Designing a minibinder against UPF0234 protein N008_10655

The target is UPF0234 protein N008_10655 from Cytophagales. The site considered here spans several helical segments with nearby loop and strand residues, and mixes charged and nonpolar side chains.

Target sequence: MASFDIVSKVDPQTLENAVNTAQKELQTRYDLRDTKGGIELNKKENTILLSSENSMRVKALEDILLGRVVKQGIDGTALDFSAEEQASGQLIKKTIKVRAGLDKEVGRKISKAIKDAKLKVDVQMQDDQMRVTAKKIDELQGVIALLRQRSADIGQPLQFVNMKS

The starting binder, a helical protein of 75 residues: QRFSEEMREIINELLRKGAYGFRKELERRLRRMIRRERDPERRRALRRLYRLARRWKAGEISYSEFVREVRRLLQ

Computed backbone of the complex, before any changes:
């Protein structure tokens, strides 16, 4: 039996460096430095809080954050921008979740994609990652190719590790 | 069959790299794909993707709005 693991990891130091450079851009650009804009990493919750005077400026912060994250080598799909903006006092705030590890919903998307492709593999959720097993390594390589092709549907970066034949 | 392998490559690049992914070469490639595509459904999908990417690069929609619309196209 052959196997590998599907994981989704974001290096915490690289993420912190990206947020720091995003904060520096916010503090130094002449068009932004006099705004009430903020970009704050919460390491405990693995989230990034964007805040500014209005929705237009928060959307500009999204683009700054994404650009700096990508420049540091982090896959942009690791950031979840889907949350709604919230009014808080005189500010608009938006919490960006960092996608690390696989939750049950993402695991079900992966399982469904594999099942729909009729690949002869067994898939098991293991905490925040998945184990894929098969009789033939060609089946495992088929899963990897499928998930890379469907990466936009899966919606977060995946890494394929611990290949055992 | 709305999406070719090449169109999926472009979508993946745009989602992974954001603004760095929509460079002049990728824009030119996408325009070329639209010109060459014979299937009306796929050509319409390519044009929608092109317009979304242009609006996002122009600042008319945010990255989160762009991602949402692209994922709707994939449905």
């Amino acid at each position: 039996m052959a196997s590998f693991d599907i994981v989704s990891k974001v290096d915490p130091q690289t993420l912190e460096n990206a947020v720091n450079t995003a904060q520096k851009e916010l503090q130094t650009r002449y068009d932004l430095r006099d705004t009430k804009g903020g970009i704050e990493l919460n390491k405990k919750e693995n989230t990034i809080l964007l805040s500014s005077e209005n929705s237009m400026r928060v959307k500009a912060l999204e683009d700054i954050l994404l650009g700096r994250v990508v420049k540091q080598g982090i896959d942009g799909t690791a950031l979840d921008f889907s949350a709604e903006e919230q009014a808080s006092g005189q500010l608009i705030k938006k919490t960006i979740k960092v996608r690390a590890g696989l939750d049950k919903e993402v695991g079900r998307k992966i399982s469904k994609a594999i099942k729909d492709a009729k690949l002869k593999v067994d898939v098991q959720m293991q905490d925040d990652q998945m184990r894929v097993t098969a009789k033939k390594i060609d089946e495992l390589q088929g899963v990897i190719a499928l998930l890379r092709q469907r990466s936009a549907d899966i919606g977060q970066p995946l890494q394929f590790v611990n290949m055992k034949s | 069959q709305r999406f070719s392998e090449e169109m999926r490559e472009i979508i993946n690049e745009l989602l992974r790299k954001g603004a760095y992914g929509f460079r002049k070469e990728l824009e030119r490639r996408l325009r070329r794909m639209i010109r060459r595509e014979r299937d009306p459904e796929r050509r319409r999908a390519l044009r929608r993707l092109y317009r979304l990417a242009r609006r996002w690069k122009a600042g008319e929609i945010s990255y989160s709005e762009f991602v949402r619309e692209v994922r709707r196209l994939l449905q």

All structures and outcomes here are computed, and none rests on a binding measurement. Each candidate is made from the incumbent, the best design so far, and compared with it. Mutations carry forward only when a candidate becomes the incumbent.

What happens on changing the binder's asparagine 12 to glycine in helix 1 and leucine 74 to proline in helix 4?

Result: The pair is predicted to be neutral, and the starting design stays. Gly12 loses asparagine's hydrogen bond to the backbone of target Ala152, and Pro74 gives up leucine's packing against the same residue. Neither contact appears essential.

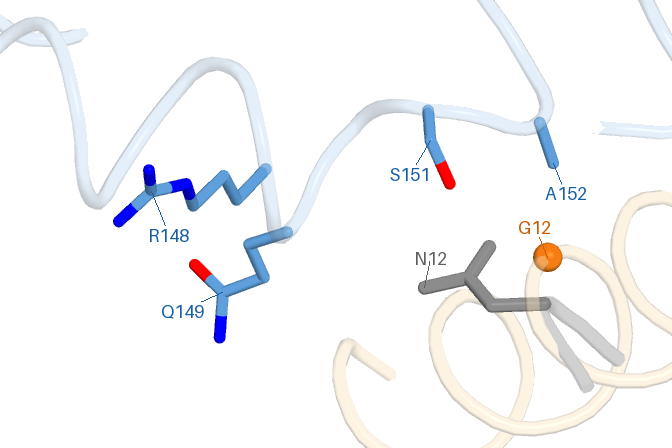
Asparagine 12 to glycine near target Arg148, Gln149, Ser151 and Ala152, with the old side chain gray, the new one orange and target residues blue. In every panel, a dashed line is a polar contact in that particular model; the text counts only contacts that most of the models share.

How does the binder respond to arginine 16 to tyrosine in helix 1 and serine 64 to histidine in helix 4?

Result: The calculation strongly disfavors this candidate. Binder Arg16 originally rests against target Asp75 and shares a backbone hydrogen bond with Gly76, while binder Ser64 hydrogen bonds to target Glu62 and touches Phe81. The candidate cannot be placed reliably, so its contacts are unknown.

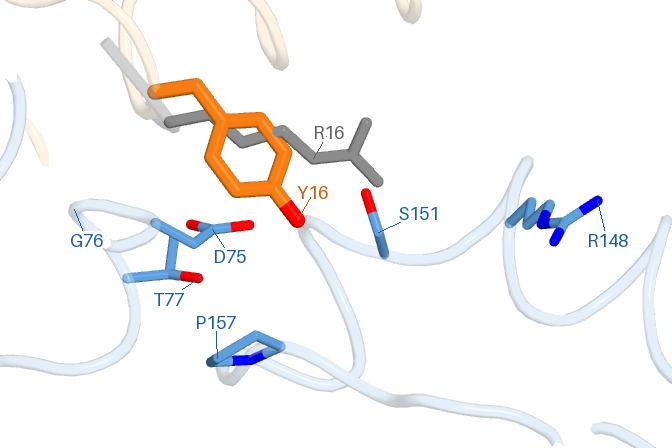
Arginine 16 to tyrosine, laid onto the earlier pose, near target Asp75, Gly76 and Thr77.

What follows from alanine 19 to lysine, in the loop after helix 1, with leucine 46 to alanine in helix 3?

Result: Binding is predicted to improve, and this becomes the incumbent. Binder Lys19 forms a salt bridge with target Asp63, where alanine has no lasting contact. Binder Asn12 gains a hydrogen bond to the backbone of target Arg148, while binder Glu5 loses one to Gln149. Position 46 stays off the interface, making the new charge pair the likelier, though unproven, cause.

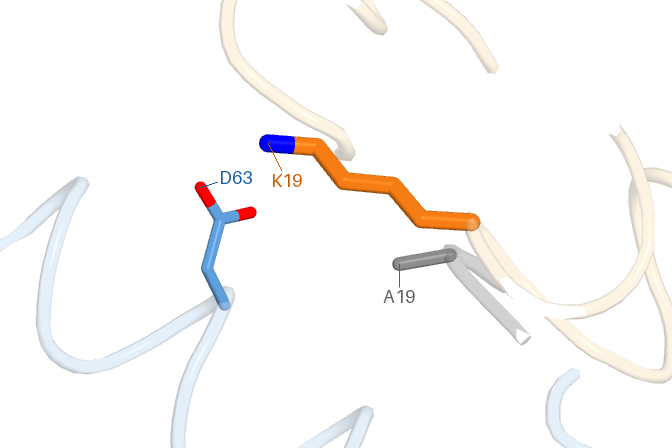
Alanine 19 to lysine beside target Asp63.

What is the effect of glutamate 9 to arginine and isoleucine 11 to threonine, both in helix 1?

Result: The computed effect is about nil, and neither is kept. Arg9 loses glutamate's faint contact with target Gln149, which binder Glu5 also stops touching. Thr11 only grazes target Ala152, as isoleucine does, so little seems at stake.

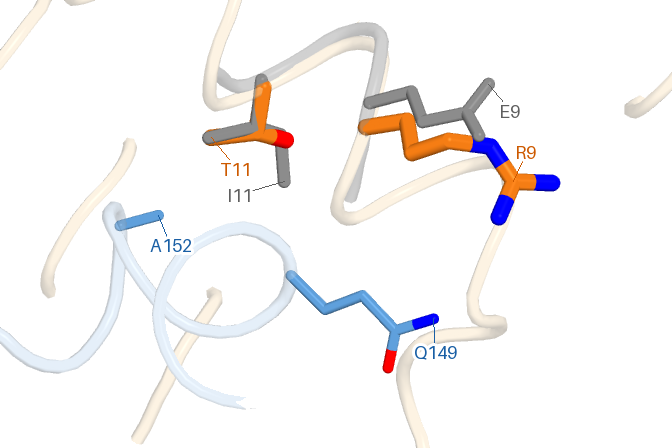
Isoleucine 11 to threonine and glutamate 9 to arginine near target Gln149 and Ala152.

How does a candidate with lysine 17 to tyrosine in helix 1 and tyrosine 63 to arginine in helix 4 fare?

Result: It is expected to be a weaker binder. Tyr17 meets target Val70 more fully than lysine, and Arg63 keeps tyrosine's contacts with target Leu66 and Phe81 while hydrogen bonding to the Gly76 backbone. However, binder Ser62 leaves target Lys59, and binder Ser64 loses its hydrogen bond to Glu62. A charged group may suit the nonpolar Leu66 and Phe81 less well than a ring does.

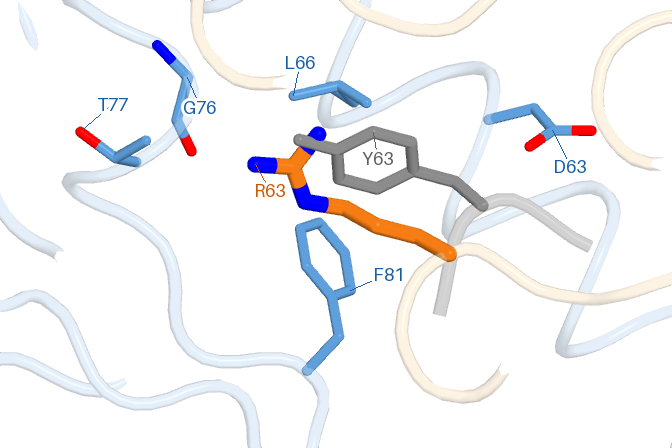
Tyrosine 63 to arginine among target Leu66, Gly76 and Phe81.

What comes of asparagine 12 to alanine in helix 1 with arginine 72 to lysine in helix 4?

Result: The pair is computed to be favorable and carries forward. Ala12 only brushes target Ser151 and Ala152, giving up hydrogen bonds to the backbones of Arg148, Gln149 and Ala152. Binder Ser64 gains a hydrogen bond to target Lys94, and position 72 remains off the interface. Alanine's helix preference and lower cost of shedding water may outweigh the lost bonds, though Lys72 could contribute.

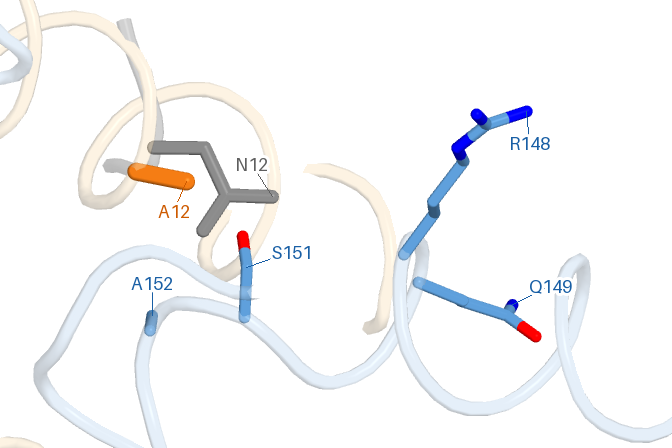
Asparagine 12 to alanine near target Arg148, Gln149, Ser151 and Ala152.

What if the mutations are arginine 16 to valine in helix 1 and lysine 19 to glutamate in the following loop?

Result: They are predicted to impair binding. Glu19 loses the salt bridge to target Asp63 and would presumably repel it. The binder adopts a different pose, with Val16 against target Glu25, Gly67 and Arg68 instead of Asp75 and Gly76. Either mutation could drive the move.

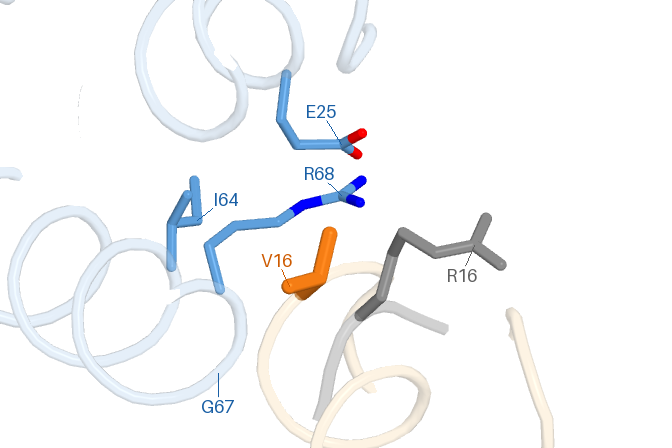
Arginine 16 to valine, with the old binder laid onto the new pose, near target Glu25, Ile64, Gly67 and Arg68.

How do methionine 7 to valine in helix 1 and serine 62 to alanine, in the loop before helix 4, affect the design?

Result: The calculation favors them, giving a new incumbent. Position 7 has no stable target contact either way, and Ala62 lies against target Lys59 just as serine does. The contacts do not explain the gain.

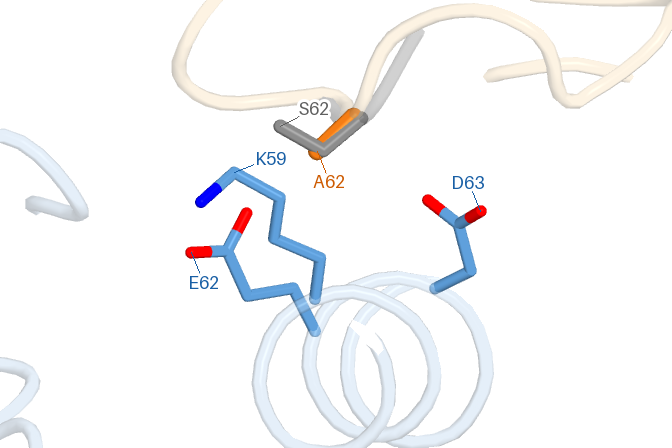
Serine 62 to alanine near target Lys59, Glu62 and Asp63.

What do arginine 8 to glutamate and leucine 15 to isoleucine do in helix 1?

Result: They are predicted to be highly deleterious. Binder Arg8 forms a salt bridge with target Asp153, despite the like charge of nearby Arg150, whereas Glu8 holds no contact. Ile15 adds packing against target Thr77 and Ala152, and binder Ser64 loses a backbone hydrogen bond to target Glu62. The charge reversal is a plausible cause, but is not tested alone.

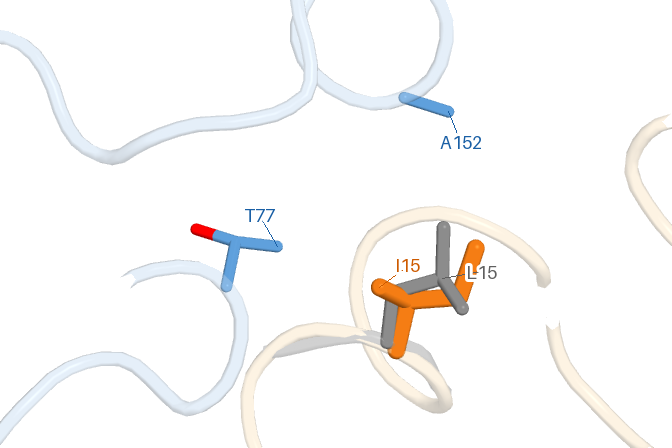
Leucine 15 to isoleucine beside target Thr77 and Ala152.

Where do alanine 12 to asparagine in helix 1 and tyrosine 63 to isoleucine in helix 4 lead?

Result: This combination is computed to be unfavorable. Asn12 hydrogen bonds to target Ser151, and Ile63 retains the contacts with target Leu66 and Phe81 while adding others with Glu62 and Asp63. Binder Arg16 even gains a salt bridge to target Asp75. The added contacts apparently cannot make up for losing the alanine, the aromatic ring or both.

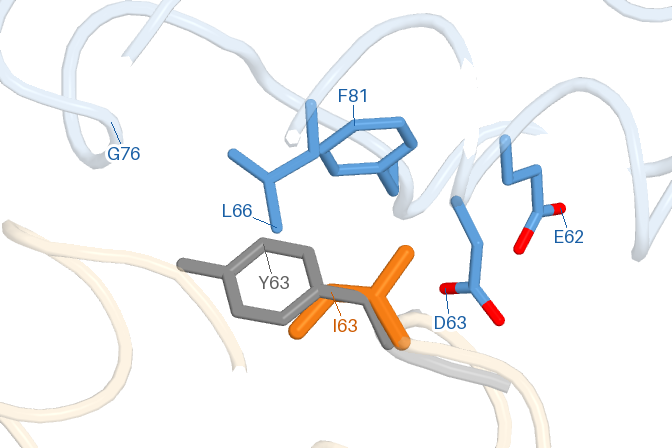
Tyrosine 63 to isoleucine among target Glu62, Asp63, Leu66 and Phe81.

What happens when alanine 12 to asparagine is paired with the loop mutation alanine 62 to serine?

Result: Weaker binding is expected. Asn12 recovers its hydrogen bonds to the target backbone, Ser62 keeps the contact with target Lys59, and binder Ser64 loses its backbone hydrogen bond to target Glu62. This again suggests that asparagine's bonds do not repay their cost, although Ser62 may share responsibility.

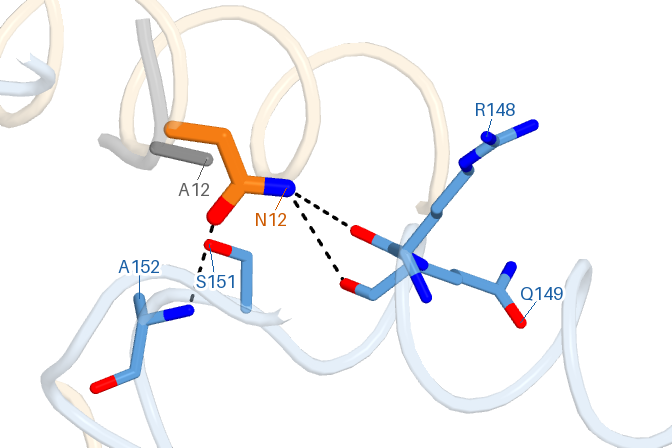
Alanine 12 to asparagine near target Arg148, Gln149, Ser151 and Ala152.

How does the design respond to arginine 16 to leucine in helix 1 and leucine 74 to valine in helix 4?

Result: Binding is predicted to be severely impaired. In the incumbent, Arg16 meets target Asp75 and Gly76, and Leu74 meets target Ala152, but the candidate has no dependable pose. Since proline is tolerated at position 74 in an earlier candidate, suspicion falls mainly on losing Arg16.

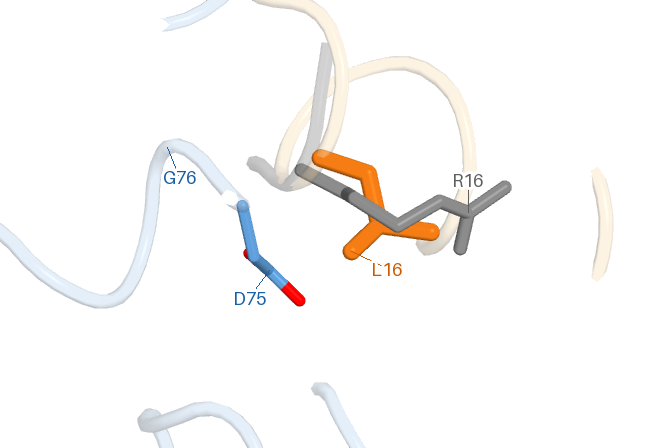
Arginine 16 to leucine with target Asp75 and Gly76.

What is the outcome of isoleucine 11 to valine in helix 1 with tryptophan 56 to leucine in helix 3?

Result: The pair is predicted to be beneficial, and both enter the incumbent. Val11 sits against target Ala152, which isoleucine only skims, while Leu56 drops tryptophan's marginal contacts with target Asp63 and Leu66. Binder Ala12 and Lys17 now pack against target Ala152 and Val70, respectively. One or both smaller side chains may let helix 1 settle closer.

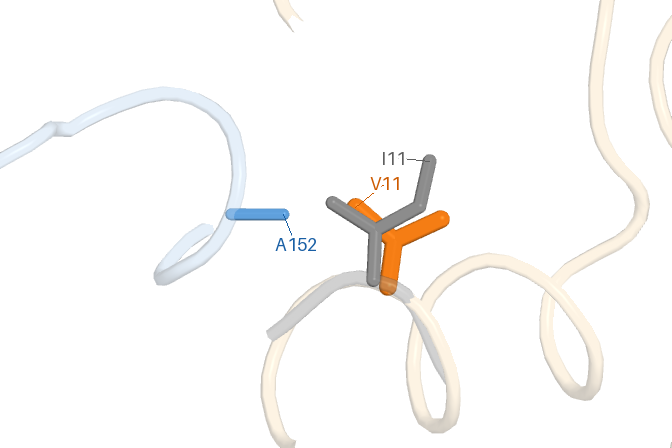
Isoleucine 11 to valine beside target Ala152.

What follows from alanine 46 to leucine in helix 3 and tyrosine 63 to arginine in helix 4?

Result: The candidate is heavily disfavored by the calculation. Arg63 again touches target Leu66 and Phe81 and bonds to the Gly76 backbone, while position 46 stays off the interface. A second loss with Arg63 supports the inference that this patch suits charge poorly, though Leu46 could also affect the binder's fold.

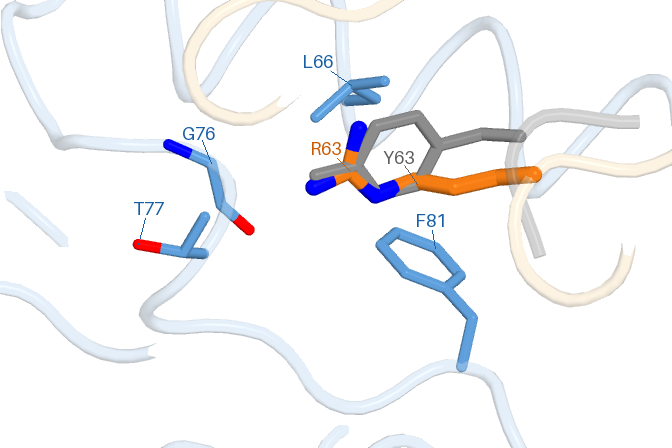
Tyrosine 63 to arginine near target Leu66, Gly76, Thr77 and Phe81.

What do lysine 24 to proline and leucine 26 to phenylalanine do in helix 2?

Result: Their predicted effect is neutral, so the incumbent stands. Neither position engages the target before or after, which may explain the tolerance.

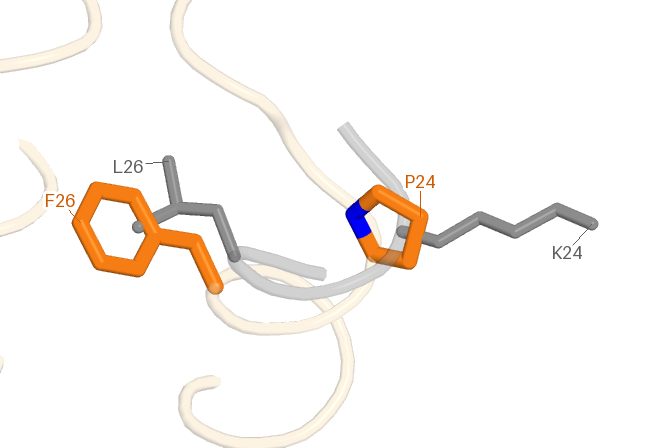
Lysine 24 to proline and leucine 26 to phenylalanine, with no target residue close enough to draw.

How does a candidate with valine 11 to phenylalanine and lysine 17 to methionine, both in helix 1, fare?

Result: It is expected to bind more weakly. Met17 preserves lysine's contact with target Val70, but Phe11 scarcely reaches target Ala152, where valine packs. The ring may be too bulky to seat there, although losing the charge at position 17 could also matter.

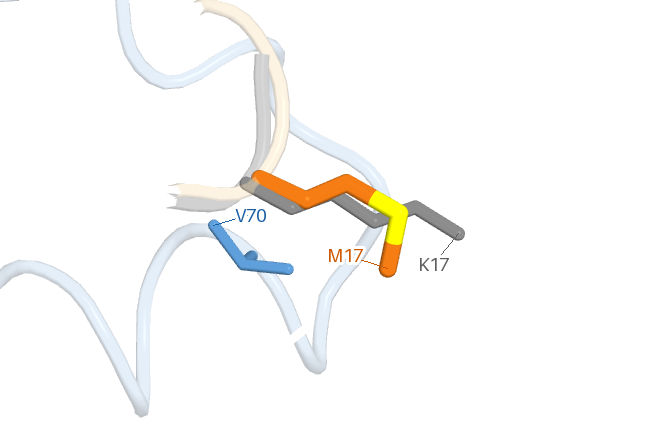
Lysine 17 to methionine beside target Val70.

The best design overall is the candidate that introduces Val11 and Leu56, and the calculation favors it far above the start. It also carries Val7, Ala12, Lys19, Ala46, Ala62 and Lys72, and its interface is predicted with confidence.

Final sequence: QRFSEEVREIVAELLRKGKYGFRKELERRLRRMIRRERDPERRRAARRLYRLARRLKAGEIAYSEFVREVRKLLQ

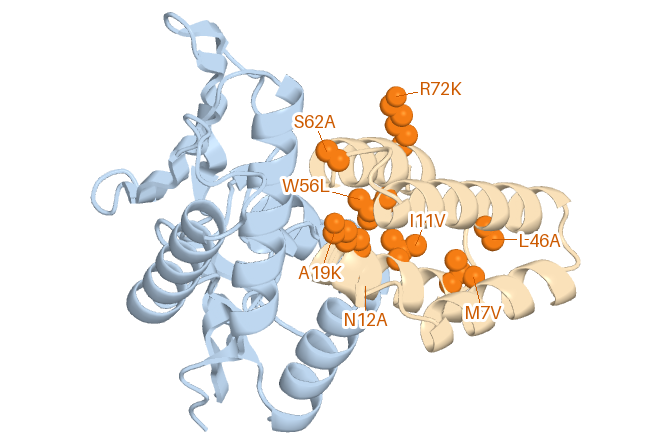
The final complex, with the target pale blue, the binder pale orange and side chains that differ from the start as orange spheres.

Because mutations come in pairs, preferences at single positions remain inferences. The predictions favor positive binder side chains beside the target's aspartates: Arg8 bridging to Asp153, Lys19 bridging to Asp63, and Arg16 lying against Asp75 with its backbone bonded to Gly76. They also favor an aromatic Tyr63 on target Leu66 and Phe81, with a small Ser64 alongside. Facing target Ala152, compact nonpolar Val11 and Ala12 do best, while binder Lys17 packs against target Val70.

Binder positions 9, 24, 26 and 74 appear more forgiving. The predictions argue against reversing the charge at 8 or 19, replacing Arg16 with a nonpolar or aromatic residue, putting arginine or isoleucine at 63, or placing a large ring at 11. They also caution against choosing a residue for its hydrogen bonds alone, since designs with Asn12 make more of them at that position yet trail those with alanine.